# Changes to a nanobody at the strand surface of YabP

A phenylalanine, the only aromatic residue in a largely polar and acidic site, marked the surface of the Bacillota sporulation protein YabP against which a 118-residue nanobody was modelled. All structures and binding effects described here were computed rather than measured, and may be mistaken.

Target sequence: MYDEKREEKSPSSAKSPHILTLENRHQLRATGVSNVDSFDEQTVVVYTSLGQLVVRGEELQIEKLNVETGELTLTGTVASMTYVGDEKRGRPLSRLFR

Starting nanobody sequence: QVQLVESGGGLVQPGGSLRLSCAASGFEFDIYRMNWYRQVPGQGLEWVTSISEGGRTRYADSVKGRFTVSRDNPKSTVSLQMNSLKPEDTGVYYCMAQRRDEHGGIHWGQGTQVTVSS

Modelled complex:
């Protein structure tokens, strides 16, 4: 038996619950966000404690971001929200959706 | 190694102007979208403006008409001209470069302080 538990220095924001609130497909507020991987007007990719979240849409903009509290506000027209990276099983190519 | 270094901040009276600059090195500047964010005391980061690799600009409503972003690709710099400054523009201004690739796509500068106060 060994320990477990030592005090891992978890990022403080990563311990917060991950919640998404989408209003009118135009404003997405998110908690539990540990970092932003990339974004442009059509795709926003962020890391959460539950996986990498990909938001797709049009005219997307991150308007507020606080990585210490794990909060993010995104505006634009949201078309989809998908978690990736839980298991890379992969169908090797995204051509499946074409 | 990637670096973004902001400069040009300072103390200015309401109604005044400042020009911020962000010097970039260590990456292919021409293919990155460049952004300015600001951190207001007691709050997180707030988006101010963006300029795409092709030069298309977007502005937050609170700065539209007062701020102008531009980029100079040969010098690997992005600039932010801030006119008609208000106390609520006070904050630390960060330059941020973004691109999607296999290694991530976001780099942040260390920030420059802007204080608008009588």
């Amino acid at each position: 038996m060994y320990d477990e538990k030592r005090e891992e220095k978890s990022p403080s924001s990563a311990k917060s619950p991950h919640i998404l609130t989408l209003e009118n497909r135009h404003q997405l507020r998110a908690t539990g966000v540990s970092n932003v991987d990339s974004f442009d007007e059509q795709t926003v990719v962020v890391y959460t404690s539950l996986g990498q979240l990909v938001v797709r849409g049009e005219e997307l903009q991150i308007e507020k971001l606080n990585v210490e509290t794990g909060e993010l506000t995104l505006t634009g027209t949201v078309a989809s929200m998908t978690y990736v990276g839980d298991e890379k099983r992969g169908r090797p190519l995204s051509r499946l959706f074409r | 190694q990637v670096q973004l270094v902001e400069s040009g901040g300072g103390l200015v009276q309401p109604g005044g102007s400042l020009r911020l600059s962000c010097a970039a090195s260590g990456f292919e500047f021409d293919i990155y979208r460049m952004n300015w964010y600001r951190q207001v005391p007691g709050q997180g980061l707030e988006w101010v403006t963006s300029i795409s690799e092709g030069g298309r600009t977007r502005y937050a409503d609170s700065v539209k008409g007062r701020f102008t972003v531009s980029r100079d690709n040969p010098k690997s710099t992005v600039s932010l001209q801030m006119n008609s400054l208000k106390p609520e523009d006070t904050g630390v201004y960060y330059c941020m470069a973004q691109r999607r690739d296999e290694h991530g796509g976001i780099h942040w500068g260390q920030g420059t302080q802007v204080t608008v106060s009588s």

Residues were numbered sequentially along each chain, not by an antibody scheme. In the starting model, nanobody framework residues Leu45 and Trp47 paired backbone to backbone with target Leu65 and Glu63, while Tyr37 hydrogen-bonded to the main chain of target Ile62. Nanobody Arg33 in CDR1 and Arg56 and Arg58 in CDR2 gathered around target Glu41. From CDR3, Met96 and Gln98 lay against target Phe39, and Ile106 against target Ser38.

## 1. Q98D

The CDR3 change Q98D was predicted to impair binding relative to the starting design. Gln98 had rested against target Phe39 and hydrogen-bonded to its backbone, whereas the mutant could not be placed reliably. Aspartate is shorter, lacks the amide donor and would bring negative charge near target Asp40, any of which might have mattered.

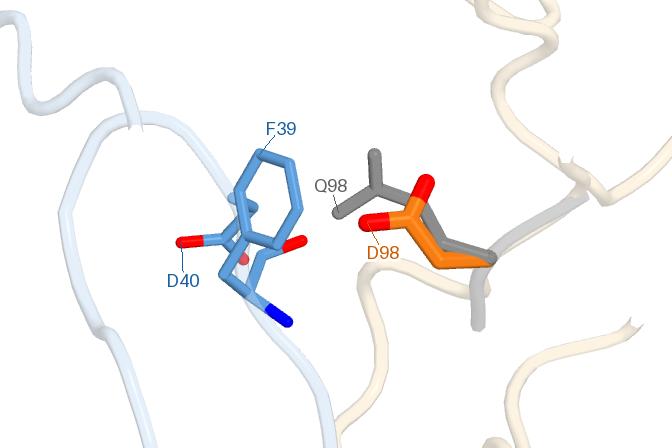
Q98D overlaid on the earlier pose near target Phe39 and Asp40, with the old side chain gray, the new one orange and target residues blue. The close-ups each come from a single predicted structure, whose polar contacts are dashed; the description keeps to bonds found in a majority of the models.

## 2. Q98L and G104N

Together, Q98L and G104N in CDR3 were computed to be unfavorable. Leucine could not reproduce the side-chain hydrogen bond from Gln98 to target Phe39, and asparagine added bulk where Gly104 had only grazed target Asp37. The new binding geometry was uncertain, and this mutant did not separate the two effects.

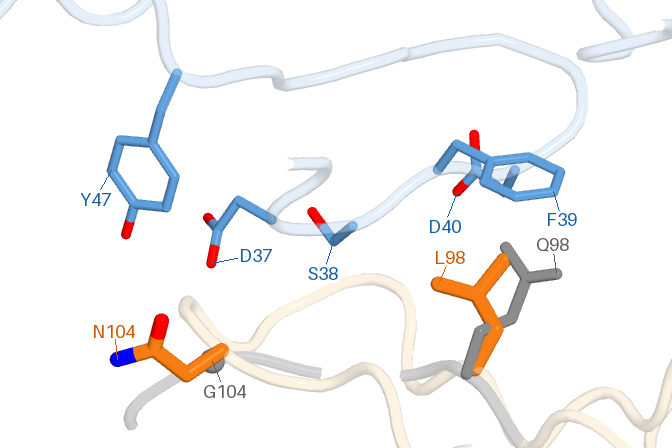
Q98L and G104N overlaid on the earlier pose, with target Asp37, Ser38, Phe39, Asp40 and Tyr47.

## 3. G105M

G105M, also in CDR3, was predicted to impair binding. Gly105 had made only marginal contact with target Asp37, and no dependable arrangement emerged for methionine. The contacts did not explain the loss, although the loop may have needed the small size or flexibility of glycine.

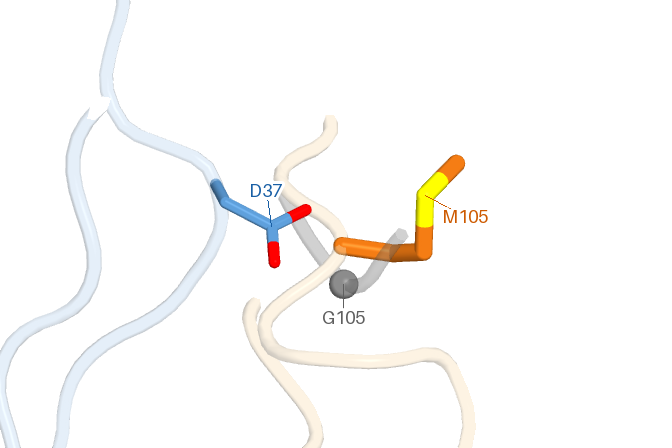
G105M overlaid on the earlier pose beside target Asp37.

## 4. Q98L

On its own, Q98L was computed to be unfavorable against the starting design. The mutant had no well-defined placement in which to see whether leucine still reached target Phe39. Since both an acidic and a hydrophobic replacement fared worse, the neutral, hydrogen-bonding amide of glutamine appeared useful here.

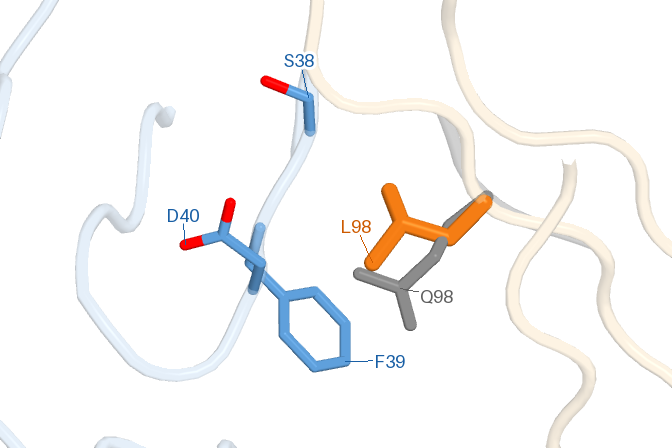
Q98L overlaid on the earlier pose, with target Ser38, Phe39 and Asp40.

## 5. R58T

In CDR2, R58T was predicted to impair binding. Nanobody Arg58 had formed a salt bridge with target Glu41, which a short, neutral threonine cannot supply. Loss of that charge pairing was a plausible cause, though the modelled complex was too uncertain to show new contacts.

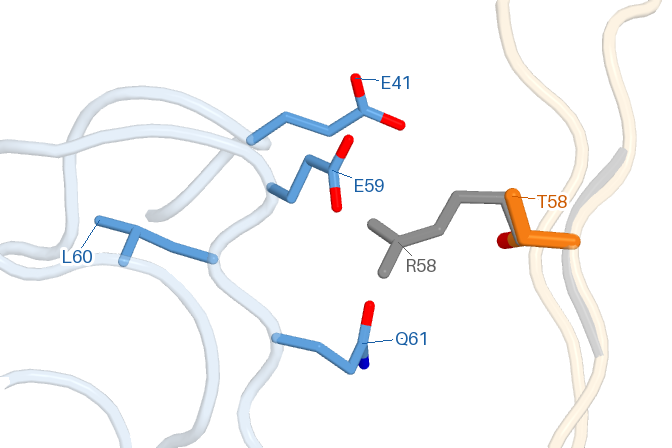
R58T overlaid on the earlier pose, with target Glu41, Glu59, Leu60 and Gln61.

## 6. I106V

The conservative CDR3 change I106V was computed to be unfavorable. Ile106 had leaned on target Ser38, and valine, one carbon smaller, may have covered that surface less well. Without a trustworthy structure for the mutant, this remained an inference.

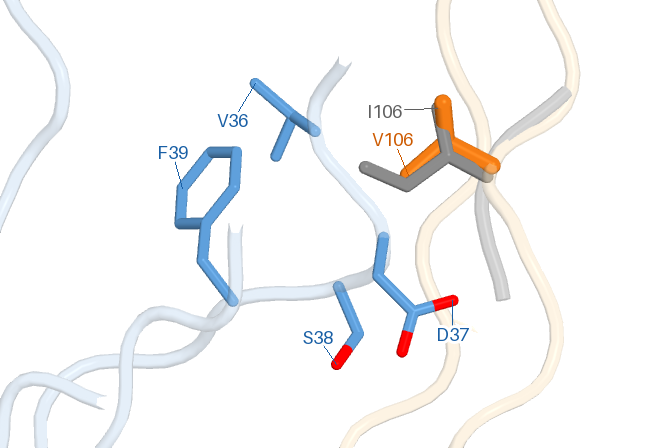
I106V overlaid on the earlier pose, with target Val36, Asp37, Ser38 and Phe39.

## 7. G105E

Binding was predicted to be impaired by G105E in CDR3. Glycine had just brushed target Asp37, and the position of the glutamate could not be established. Charge repulsion was possible, but neutral methionine had also fared worse, so the loss of glycine was the simpler shared explanation.

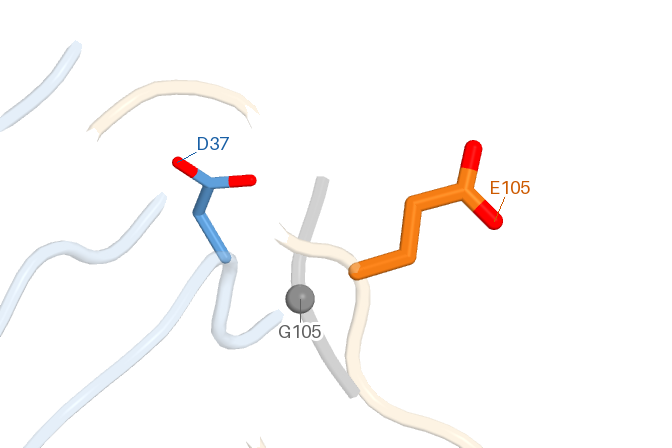
G105E overlaid on the earlier pose beside target Asp37.

## 8. R100T

R100T in CDR3 was computed to be unfavorable. Arg100 had made only glancing contact with target Asp40, too little to explain the result, and the mutant found no convincing fit. A positive charge may nevertheless have helped near this acidic surface.

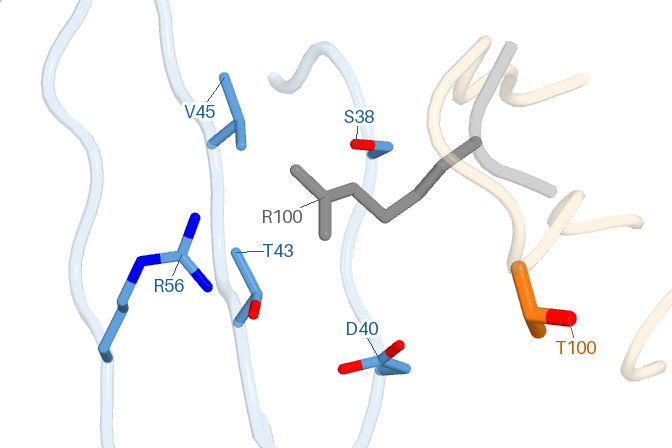
R100T overlaid on the earlier pose, with target Ser38, Asp40, Thr43, Val45 and Arg56.

## 9. G104R

The CDR3 change G104R was predicted to leave binding about the same. Where glycine had scarcely reached target Asp37, arginine formed a salt bridge. Nanobody Gln98 also settled against target Asp40, and the Glu102 backbone hydrogen-bonded to that residue, but nanobody Arg56 lost its salt bridge with target Glu41. The gains and the loss may have cancelled. The starting nanobody remained the best design so far.

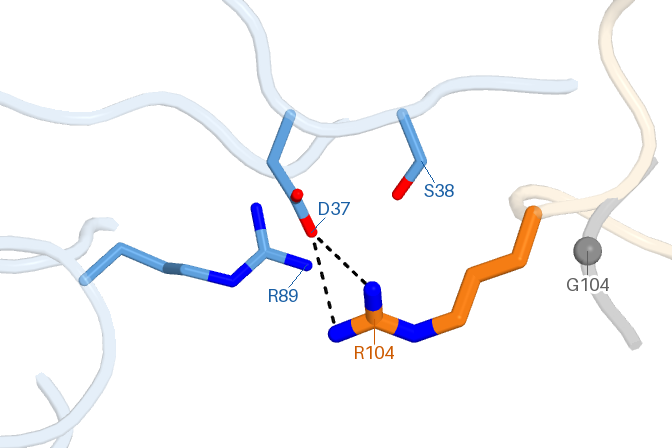
G104R with the old binder overlaid on the new pose, showing target Asp37, Ser38 and Arg89.

## 10. R58F and I106Q

Combining R58F in CDR2 with I106Q in CDR3 was predicted to impair binding. The changes removed the arginine paired with target Glu41 and the isoleucine resting on target Ser38, and no reliable complex was obtained. Both positions had been sensitive in single mutants, so either could have contributed.

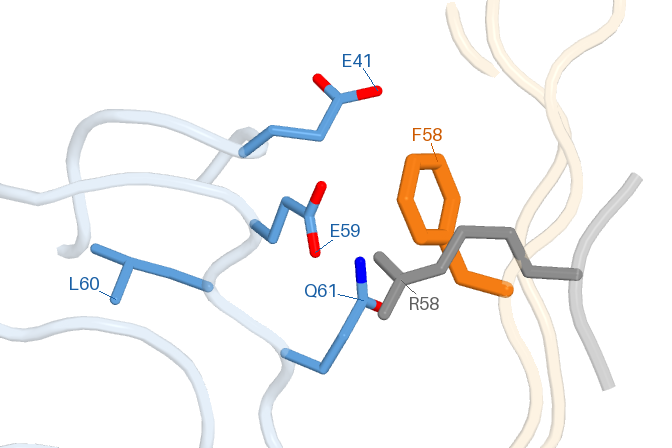
R58F with target Glu41, Glu59, Leu60 and Gln61.

## 11. R33H

R33H in CDR1 was computed to be unfavorable. Arg33 had lain along target Glu41 and hydrogen-bonded to target Gln61, while the contacts of histidine could not be assigned with confidence. Being shorter and mostly uncharged, histidine probably offered neither the reach nor the charge that suited this patch.

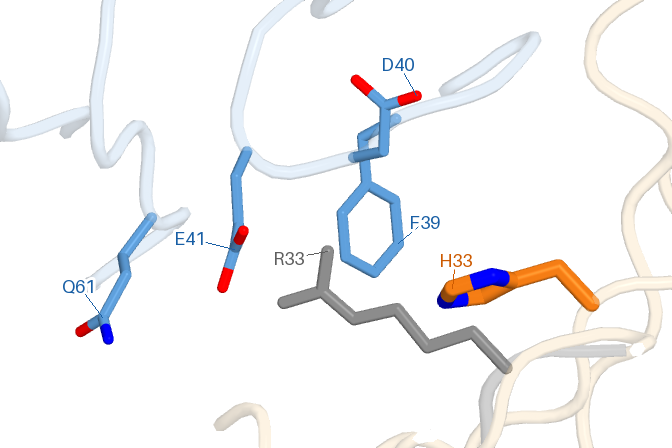
R33H with target Phe39, Asp40, Glu41 and Gln61.

## 12. D101G

D101G in CDR3 was predicted to improve binding. Asp101 had held no consistent contact with the target, whereas the Gly101 backbone hydrogen-bonded to target Asp40. Removing a carboxylate probably eased repulsion, and glycine may have let the loop turn its main chain toward the target. This mutant became the best design so far.

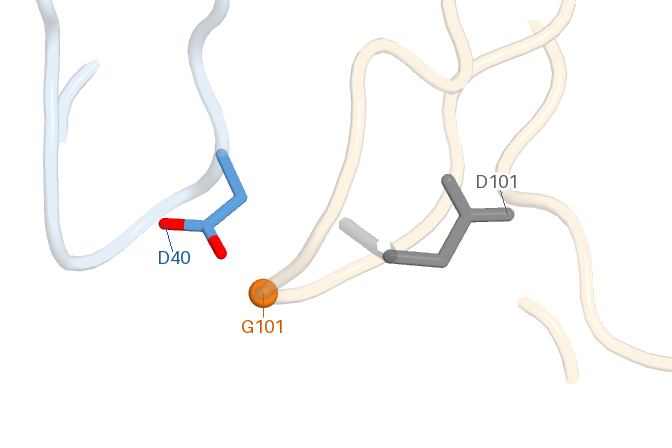
D101G with the old binder overlaid on the new pose, showing target Asp40.

## 13. E102H and I106N

Added to D101G, the CDR3 changes E102H and I106N were computed to be favorable, and both were carried forward. Glu102 had lacked a stable contact, but His102 hydrogen-bonded through its backbone to target Asp40. Ile106 had by then lain against target Ser38 and Phe39, and Asn106 instead hydrogen-bonded to the Phe39 backbone.

Nearby, nanobody His103 gained packing and a hydrogen bond with target Ser38, while Gln98 gave up its contacts with target Phe39 and moved against Asp40. Shedding another negative charge and adding a short amide beside the target strand could both have helped, but neither change was tested alone.

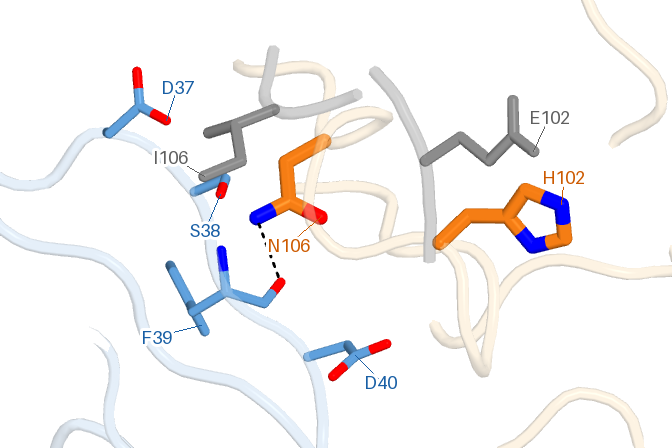
I106N and E102H with target Asp37, Ser38, Phe39 and Asp40.

## 14. Q98L

In the remodelled CDR3, Q98L was predicted to impair binding severely relative to the best design so far. Gln98 had rested on target Asp40, and leucine touched both Phe39 and Asp40. However, nanobody His103 lost its packing against target Asp40, and Asn106 lost its hydrogen bond to the target Phe39 backbone. The added hydrophobic contact apparently came at the expense of neighboring interactions, and glutamine was retained.

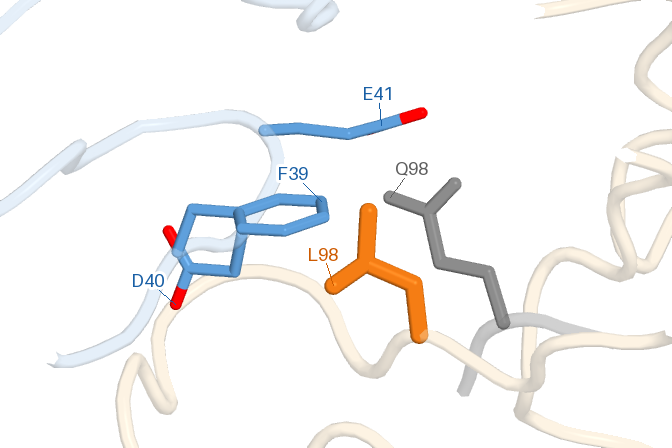
Q98L with target Phe39, Asp40 and Glu41.

## 15. H103P

The CDR3 change H103P was computed to be favorable and joined the best design so far. Like histidine, proline lay against target Ser38, Phe39, Asp40 and Thr43 and kept a main-chain hydrogen bond with Phe39. The hydrogen bonds to target Ser38 and Asp40 disappeared, so the contacts alone did not explain the gain. Proline restricts the backbone and may have held the loop in a shape suited to the strand.

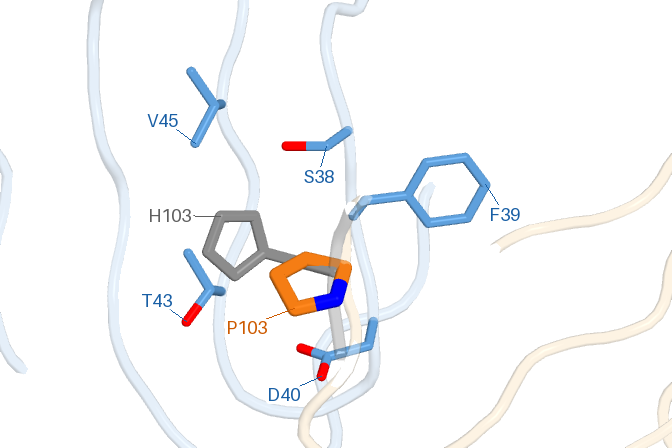
H103P with target Ser38, Phe39, Asp40, Thr43 and Val45.

## 16. R100L

R100L in CDR3 was computed to be strongly unfavorable and was not kept. By this stage Arg100 lay against target Gln42 and formed a salt bridge with target Glu58. With leucine, the nanobody could no longer be positioned reliably. Together with the earlier threonine mutant, this suggested a need for a long, positively charged side chain.

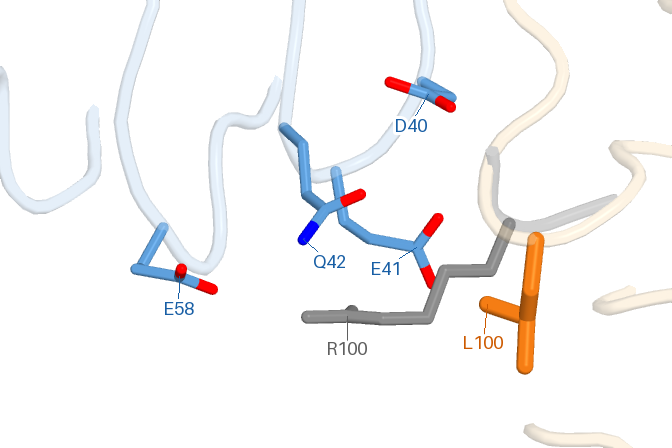
R100L overlaid on the earlier pose, with target Asp40, Glu41, Gln42 and Glu58.

## The resulting design

The overall best design was mutant 15, carrying D101G, E102H, H103P and I106N. It was predicted to bind far better than the starting nanobody, and its interface was modelled with confidence.

Final nanobody sequence: QVQLVESGGGLVQPGGSLRLSCAASGFEFDIYRMNWYRQVPGQGLEWVTSISEGGRTRYADSVKGRFTVSRDNPKSTVSLQMNSLKPEDTGVYYCMAQRRGHPGGNHWGQGTQVTVSS

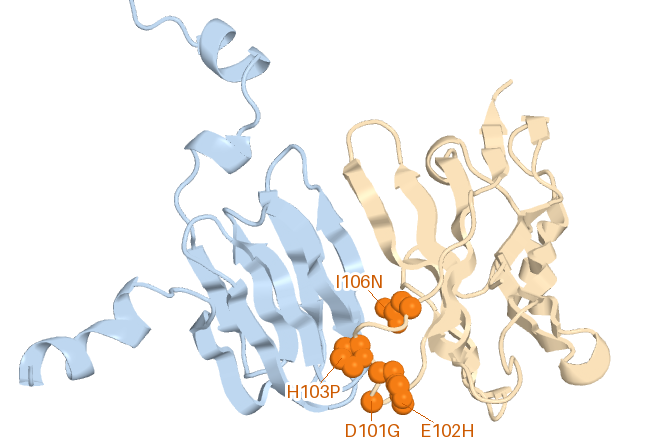
The whole final complex, with the target pale blue, the binder pale orange and side chains that differ from the start as orange spheres.

## What the predictions favored against YabP

The predictions favored a binder that engaged the target backbone in two regions. Along target Gln61 to Leu65, framework Leu45 and Trp47 supplied main-chain pairing, Tyr37 supplied hydrogen bonds and Glu46 lay against target Lys64. At target Phe39, nanobody Met96, Pro103 and Trp108 provided nonpolar packing, while Pro103 and Asn106 hydrogen-bonded to its backbone. The framework contacts and Met96 were never varied, so their importance was inferred from the models alone.

In CDR3, the preferred loop had glycine at 101 and proline at 103, with the main chain of residues 101 and 102 presented to target Asp40. His102 and Asn106 were favored as a pair. Position 98 did best with the neutral amide of glutamine. Long, positive side chains suited the surrounding acids, with nanobody Arg33 paired to target Glu41 and Arg100 to target Glu58. Arginine was also preferred at nanobody position 58 in the starting design, although its salt bridge was absent from the final interface.

The predictions argued against acidic side chains at nanobody positions 98 and 101, larger residues in place of Gly105, and replacing the arginines at 33, 58 or 100. They also gave no support to adding a contact at the cost of others: a new salt bridge from position 104 brought no net gain, and leucine at 98 was unfavorable even when it reached target Phe39.